Interviewer: The target is a zinc-ribbon domain-containing protein from unclassified Lachnospiraceae.

Target sequence: MAFGAKKDNTSAEVKSIEASLKQVEDTQKRMVYQLGELFYESNKDNEGIDEIYKEKVDTIKKLEYNAKVWNNRKLKTQGLRMCDNCGNTLPYDSSFCNKCGYKLQPVSEELVII

Starting nanobody, numbered sequentially along the chain: QVQLVESGGGLVQPGGSLRLSCAASGSHLRFFTVGWYRQAPGEQRESVASMNLGGTTKYADSVKGRFTISRDNAKNTVALQMNSLKPEDTAVYYCHAKGRKTLLYEHYWGQGTQVTVSS

Folding the sequences together gives this model.
């Protein structure tokens, strides 16, 4: 075993090849994820997309809504809210946005079921 | 950070035309939904036109058929062609970009350019 230099070199070569393969696989996964983001942002308001994609698009919209609700809850603990028209952050009890003049509506507080 | 700078505003007679331009720095507009908002004195800021990453456009009903949004990703600009202008189009026009970091969107605004439509 101590004299198995060929086996040790083969093991190191296999590990190097496996590391290269993992990098290829990780890159492929990142590209597939980025394709999904591009599809969603390009098509989320397109009523004509194929039904096989529509369920995923609708689910992501619900997730975005729930993330907004959680962000609203966080801001409220800080005495703040966000303007739905321009994204400005302002005091929670404001009636109008001081940046864009939008008449503020009650913040969204109720999560939707995914 | 994205920085947006508008240009091309001014005074024009009813029925005239203007072309607004918005130059971006700090990031590439190709990754954003881009658009134009306007705000008249005493009114809230309203969306006028937008274009998503796929090139799909939306327009306010009051400007359909008269205004055209376009983008030039190579120049990192977005433009608004405004034809058949009416006094009701008088407002400060703001360039807008919306990008997604996570599930929350970030909003970026220019400082605005005045458009005045008057006889």
């Amino acid at each position: 075993m101590a004299f198995g230099a060929k086996k040790d070199n083969t093991s190191a070569e296999v590990k190097s090849i496996e590391a290269s393969l993992k990098q290829v696989e990780d890159t492929q996964k990142r590209m597939v994820y980025q394709l999904g983001e591009l599809f969603y942002e390009s098509n989320k308001d397109n009523e004509g997309i194929d039904e096989i994609y529509k369920e995923k698009v609708d689910t992501i919209k619900k997730l975005e809504y729930n993330a907004k609700v959680w962000n609203n809850r966080k801001l409220k603990t800080q005495g703040l809210r966000m303007c739905d028209n321009c994204g400005n952050t302002l005091p929670y009890d404001s009636s109008f946005c001081n940046k864009c003049g939008y008449k503020l509506q009650p913040v969204s507080e109720e999560l939707v079921i995914i | 950070q994205v920085q947006l700078v508008e240009s091309g505003g001014g005074l024009v007679q009813p029925g005239g035309s203007l072309r607004l331009s918005c130059a971006a720095s700090g990031s590439h507009l190709r990754f954003f939904t881009v658009g134009w908002y306007r705000q008249a004195p005493g009114e809230q800021r309203e969306s006028v036109a937008s274009m998503n990453l796929g090139g799909t456009t939306k327009y306010a009903d009051s400007v359909k058929g008269r205004f055209t949004i376009s983008r030039d990703n190579a120049k990192n600009t977005v433009a608004l062609q405004m034809n058949s202008l009416k006094p009701e189009d008088t407002a400060v026009y703001y360039c807008h970009a919306k990008g997604r970091k996570t599930l929350l969107y970030e909003h970026y605004w220019g400082q605005g350019t005045q458009v005045t439509v008057s006889s």

Designer: All structures and binding outcomes here come from evaluating modelled interfaces, not from measurement.

Interviewer: Is binding preserved in the N52K mutant?

Designer: No, predicted binding is reduced, so the starting design remains the reference. In CDR2, N52 rests against target S42 and hydrogen-bonds to its backbone. The longer lysine forms a salt bridge with target D45 instead, while binder G54 loses its bond to S42 and binder K58 its bridge to D45. The new charge pair apparently cannot repay that disruption.

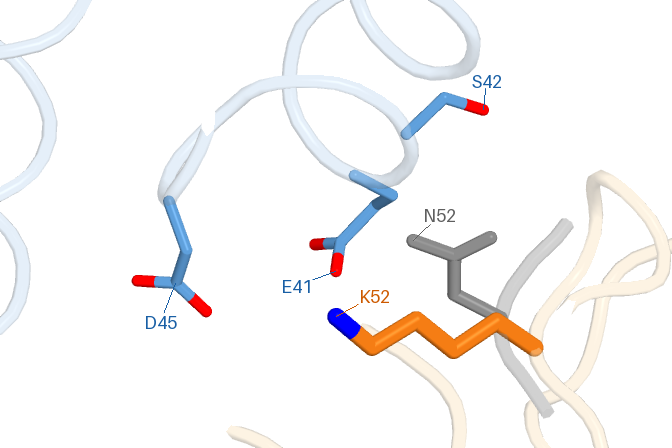
N52K near target E41, S42 and D45, with the old side chain gray, the new one orange and target residues blue. The close-ups each come from a single predicted structure, whose polar contacts are dashed; the text follows the consensus of the predictions, so the two can differ.

Interviewer: Will the target be bound less tightly after Y105S?

Designer: Yes, less tightly, the model predicts. Y105 in CDR3 hydrogen-bonds to target E41, K44 and E64 and lies against both glutamates. Serine keeps a hydroxyl but seems too short to deliver it, making no lasting contact. Binder N52 also loses its bond to target S42.

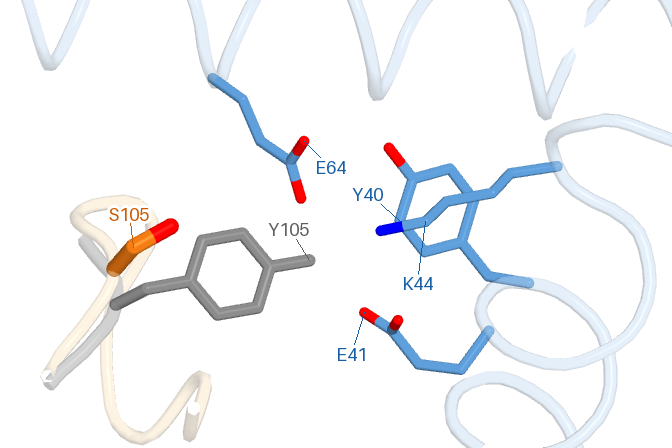
Y105S with target Y40, E41, K44 and E64.

Interviewer: After L53S, does binding go down?

Designer: No, it is predicted to stay about level, and the reference stands. The CDR2 leucine leans on target E41, whereas serine only grazes L38, E41 and S42. Binder F31 gains a contact with target L38, which may compensate.

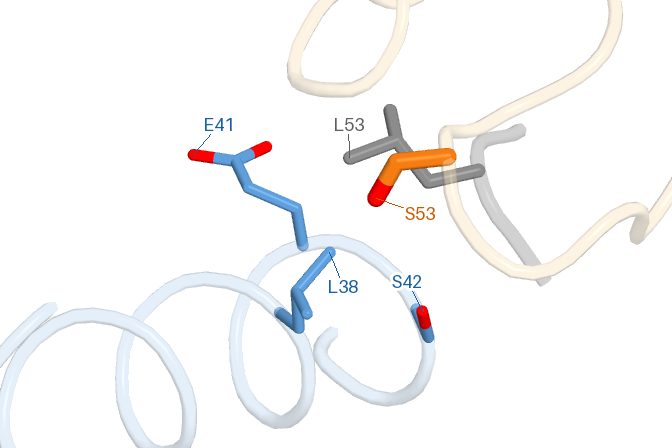
L53S with target L38, E41 and S42.

Interviewer: Tell me what R100G does to affinity.

Designer: It lowers predicted affinity sharply. R100 in CDR3 forms salt bridges with target E41 and E64, on neighboring helices. Glycine hardly reaches E41, and binder N52's hydrogen bond disappears too. This acidic patch probably needs a positive partner, and glycine may also loosen the loop.

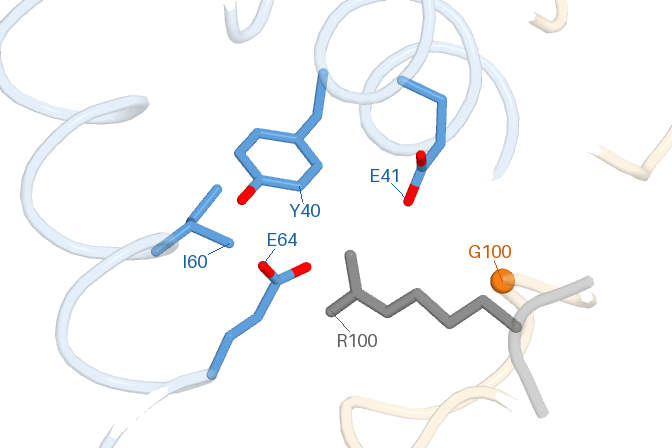
R100G with target Y40, E41, I60 and E64.

Interviewer: K58S: keep or toss?

Designer: Either, since predicted binding is about the same; the reference keeps its lysine. This CDR2 residue touches target D45 and forms a salt bridge with it, and serine gives up both interactions. Exposed salt bridges often add little, because water serves the separated charges nearly as well, and that may apply here.

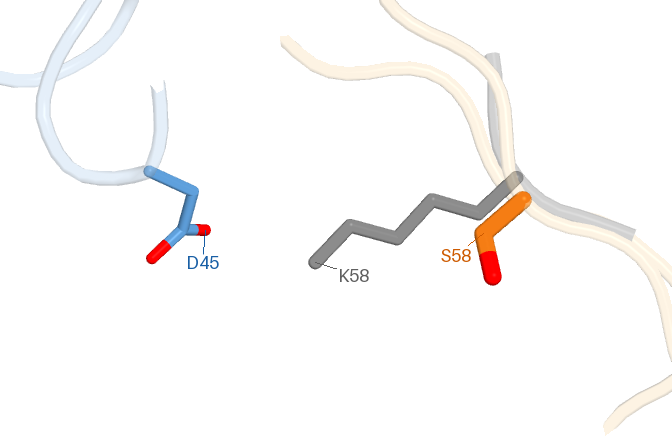
K58S with target D45.

Interviewer: Does the mutant with F32L and H107F outperform the reference?

Designer: No, it underperforms in the prediction. Position 32 in CDR1 has no stable target contact with either side chain. In CDR3, H107 sits against target C86, and phenylalanine touches both C86 and G87. The contacts don't explain the decline, and either replacement could be responsible.

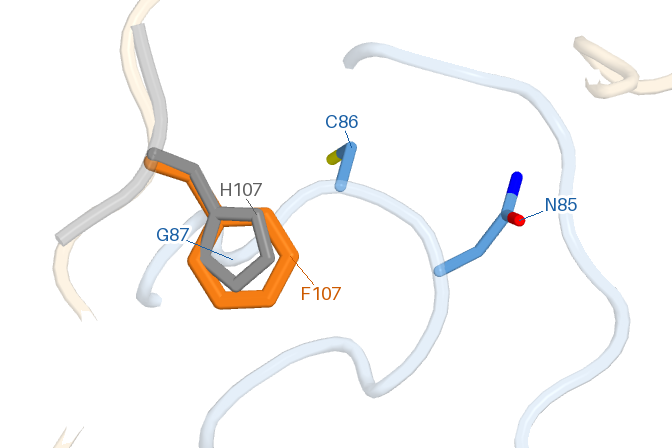
H107F with target N85, C86 and G87.

Interviewer: Is binding preserved with R100K?

Designer: Preserved and improved, by prediction, so this mutant becomes the reference. Where arginine bridges target E41 and E64, lysine pairs with E64 alone and also packs against it. Together with the glycine result, this suggests that positive charge matters here, and that one well-fitted pairing can beat a shared one.

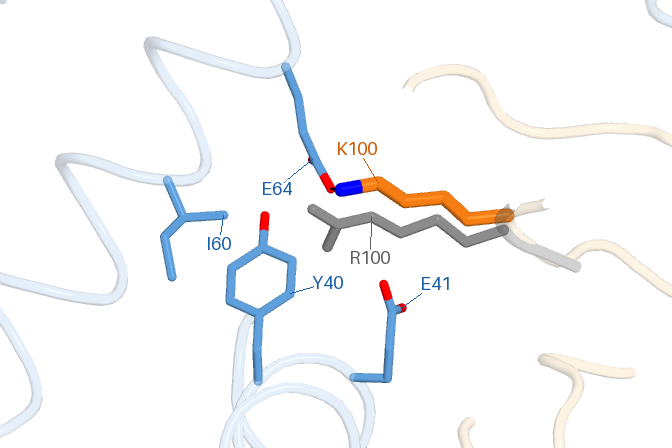
R100K with target Y40, E41, I60 and E64.

Interviewer: Will the target be held less tightly after G54R with Y105F?

Designer: Yes, predicted binding is far weaker, and the model finds no reliable arrangement for the complex. In the reference, G54 in CDR2 bonds through its backbone to target S42, and Y105 bonds to target E41, K44 and E64. Arginine might crowd the first site and phenylalanine lacks the hydroxyl for the second, but I can't separate their effects.

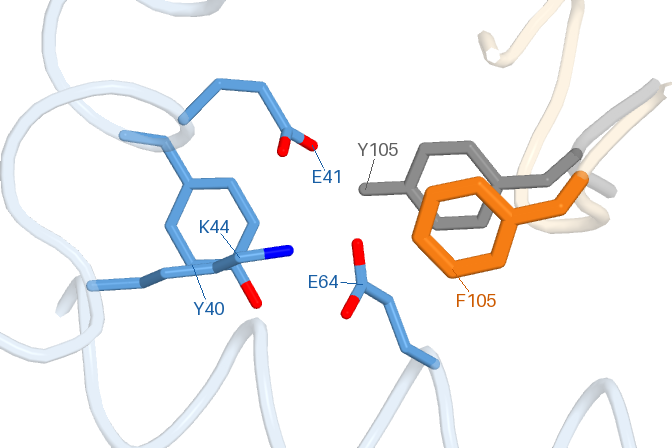
Y105F with target Y40, E41, K44 and E64.

Interviewer: With L53P and T102G together, does binding go down?

Designer: No, predicted binding goes up, and both replacements enter the reference. Proline rests on target E41 as leucine does, and position 102 in CDR3 makes no persistent contact before or after. Binder F31, however, gains contacts with target Q34 and E37. Proline restricts a backbone and glycine permits unusual turns, so the loops may settle better, though neither replacement can take the credit alone.

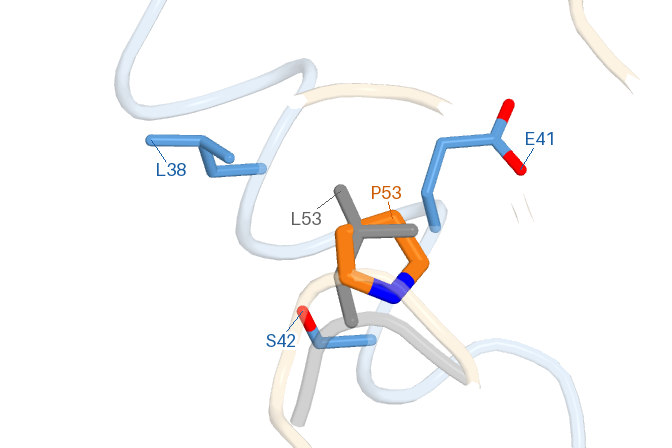
L53P with target L38, E41 and S42.

Interviewer: What does N52T do to affinity?

Designer: It lowers the predicted affinity. Threonine touches target E41 and S42 and still hydrogen-bonds to S42, but asparagine's bond is specifically to the backbone. Binder F31 also loses target E37, and binder K98 comes close to target K44, a like charge. I infer that the branched side chain shifts the fit unfavorably.

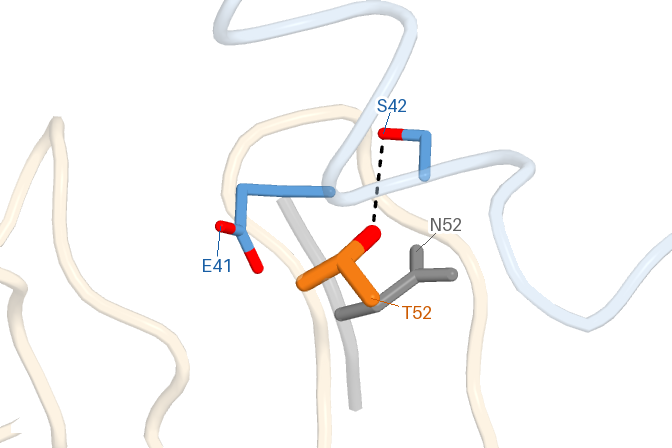
N52T with target E41 and S42.

Interviewer: P53Y with L103F: keep or toss?

Designer: Toss; predicted binding worsens. Tyrosine extends position 53's contact from target E41 to L38 and S42. But in CDR3, phenylalanine only brushes target A67, where leucine sits snugly, and binder F31 loses target E37. One or both rings may be too bulky to seat well.

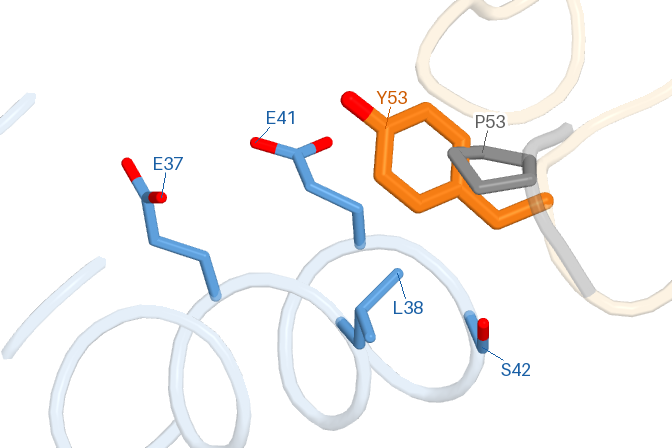
P53Y with target E37, L38, E41 and S42.

Interviewer: Does the N52D mutant outperform the reference?

Designer: No, it is expected to bind less well. Aspartate has nearly asparagine's shape but lacks the amide that can donate a hydrogen bond to target S42's backbone. It scarcely touches S42 or E41, and its negative charge is probably unwelcome beside that glutamate.

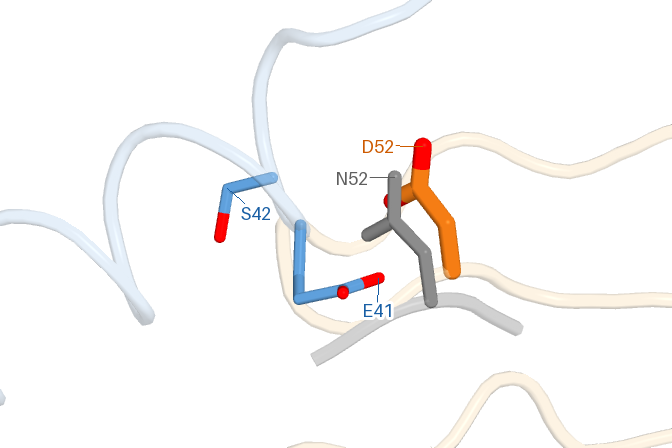
N52D with target E41 and S42.

Interviewer: Is binding preserved in the H28L mutant?

Designer: Yes, essentially preserved in the model, and the reference is unchanged. Neither side chain at this CDR1 position keeps contact with the target. Binder F31 loses its contacts with target Q34 and E37 at no evident cost, so those alone may not count for much.

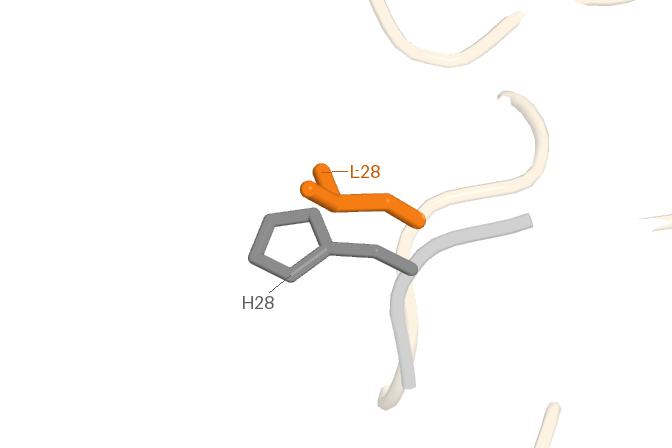
H28L, with no target residue close enough to be drawn.

Interviewer: Will the target be bound less tightly after Y105K with H107L?

Designer: Yes, less tightly, as modelled. K105 trades tyrosine's hydrogen bonds and packing for salt bridges with target E41 and E64, and lies near the positive target K44. L107 keeps target C86 but drops G87. Binder K100 also loses its packing on target E64, and binder F31 on E37. A site with both charges plausibly prefers a neutral hydroxyl, although the second replacement clouds the attribution.

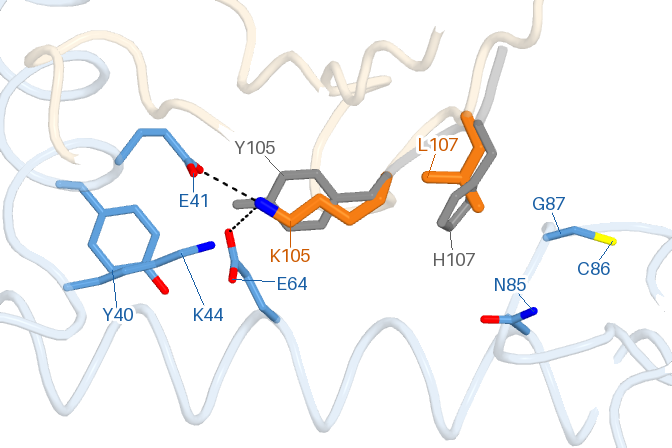
Y105K and H107L with target Y40, E41, K44, E64, N85, C86 and G87.

Interviewer: After L104P, is binding going down?

Designer: Yes, the prediction falls steeply. L104 in CDR3 covers target A67 and N71, a turn apart on one helix, while proline keeps only N71. Leaving the alanine's methyl group uncovered probably costs hydrophobic burial, and proline may also distort the backbone right beside binder Y105.

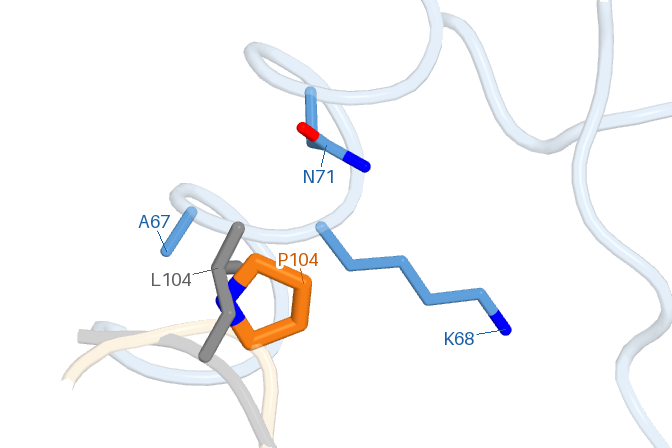
L104P with target A67, K68 and N71.

Interviewer: Tell me what N52S with L104K does to affinity.

Designer: The pair greatly lowers predicted affinity and leaves the binder's placement uncertain, so I can't describe new contacts. Serine removes the amide that bonds to target S42, and lysine puts a charge where leucine covers target A67 and N71, near target K68. Either could hurt, since both positions have already proved sensitive.

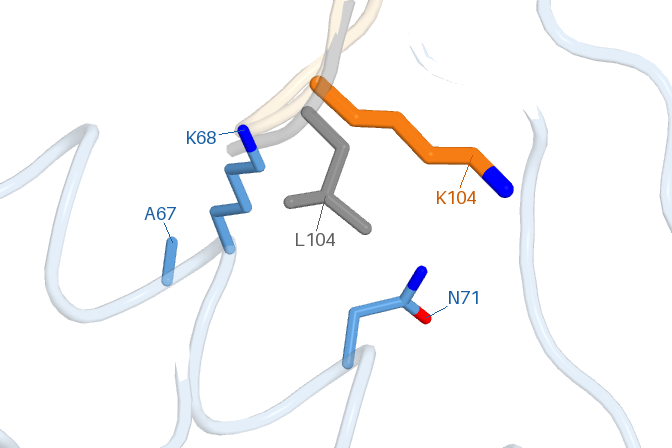
L104K with target A67, K68 and N71.

Interviewer: F31L with L103P: keep or toss?

Designer: Keep; predicted binding improves, and this mutant is now the reference. In CDR1, F31 touches target Q34, E37 and L38, and the smaller leucine retains the latter two. Proline at 103 lies on target A67 just as leucine does. With no contact gained, a neater fit or a stiffer CDR3 might be the reason, but neither replacement is tested alone.

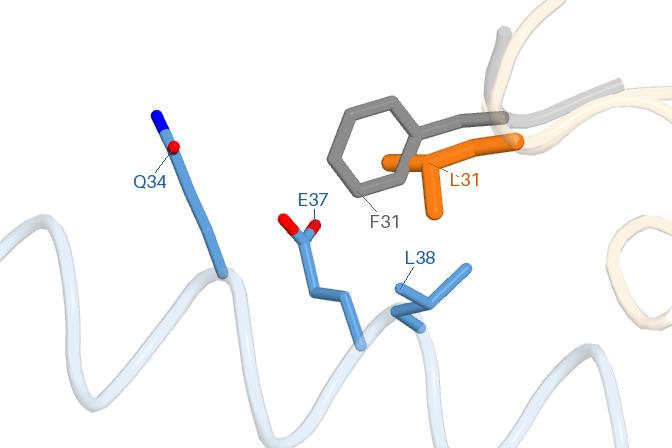
F31L with target Q34, E37 and L38.

Interviewer: Does the H107S mutant outperform the reference?

Designer: No, they are predicted to perform alike, so histidine stays. It packs against target C86 and G87, whereas serine only skims C86. Binder framework residue Q39 gains packing on target C100, which may offset the loss. The ring at 107 seems dispensable.

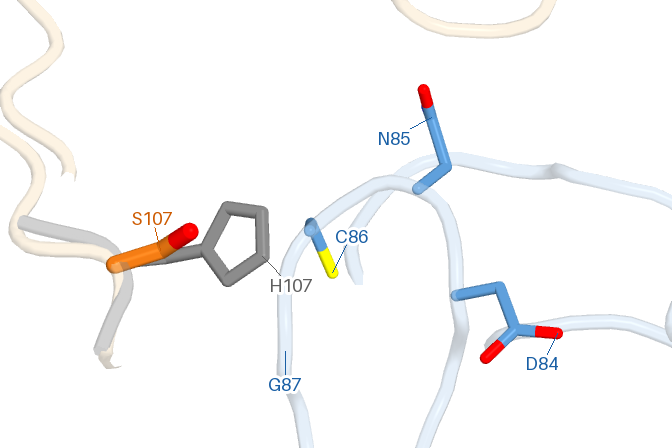
H107S with target D84, N85, C86 and G87.

Interviewer: Is binding preserved in the Y105G mutant?

Designer: No, predicted binding is drastically reduced, with no dependable model of the complex. Glycine removes both the ring that lies on target E41 and E64 and the hydroxyl available to them and K44. Added flexibility in CDR3 may compound the loss.

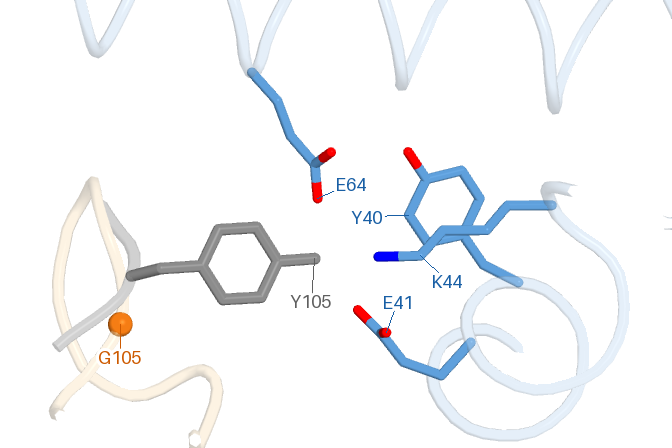
Y105G with target Y40, E41, K44 and E64.

Interviewer: Which design comes out best overall?

Designer: The one carrying F31L, L53P, R100K, T102G and L103P. It is predicted to bind far better than the start, and its interface is modelled with confidence.

Final sequence: QVQLVESGGGLVQPGGSLRLSCAASGSHLRLFTVGWYRQAPGEQRESVASMNPGGTTKYADSVKGRFTISRDNAKNTVALQMNSLKPEDTAVYYCHAKGKKGPLYEHYWGQGTQVTVSS

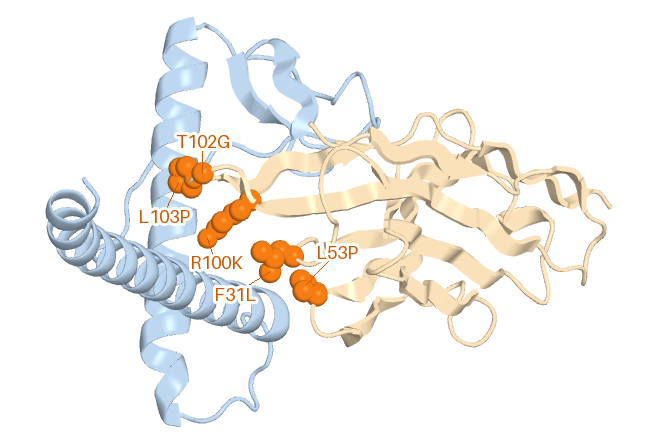
The whole final complex, with the target pale blue, the binder pale orange and side chains that differ from the start as orange spheres.

Interviewer: What does this target want from a binder?

Designer: The predictions favor a close fit of CDR3 to its helices: tyrosine at 105 for target E41, K44 and E64, a positive side chain at 100, preferably lysine, for target E64, and leucine at 104 over target A67 and N71. In CDR2 they favor asparagine at 52 for target S42, which binder G54 also bonds. Binder L31, P53 and P103 offer compact nonpolar contacts and G102 may help the loop turn, though all four arrive in pairs.

Binder framework residues Q39, Q44, R45 and W109 meet the target's cysteine-bearing loops around C86 and C100, largely through backbone hydrogen bonds, but no mutant tests them. Binder positions 28, 58 and 107 each tolerate a replacement.

The predictions argue against shrinking Y105, removing the charge at 100, putting proline at 104, or swapping N52 for a charged residue or threonine. Extra rings and extra salt bridges bring no predicted gain in these mutants, so the fit of a contact seems to matter more than the number of contacts.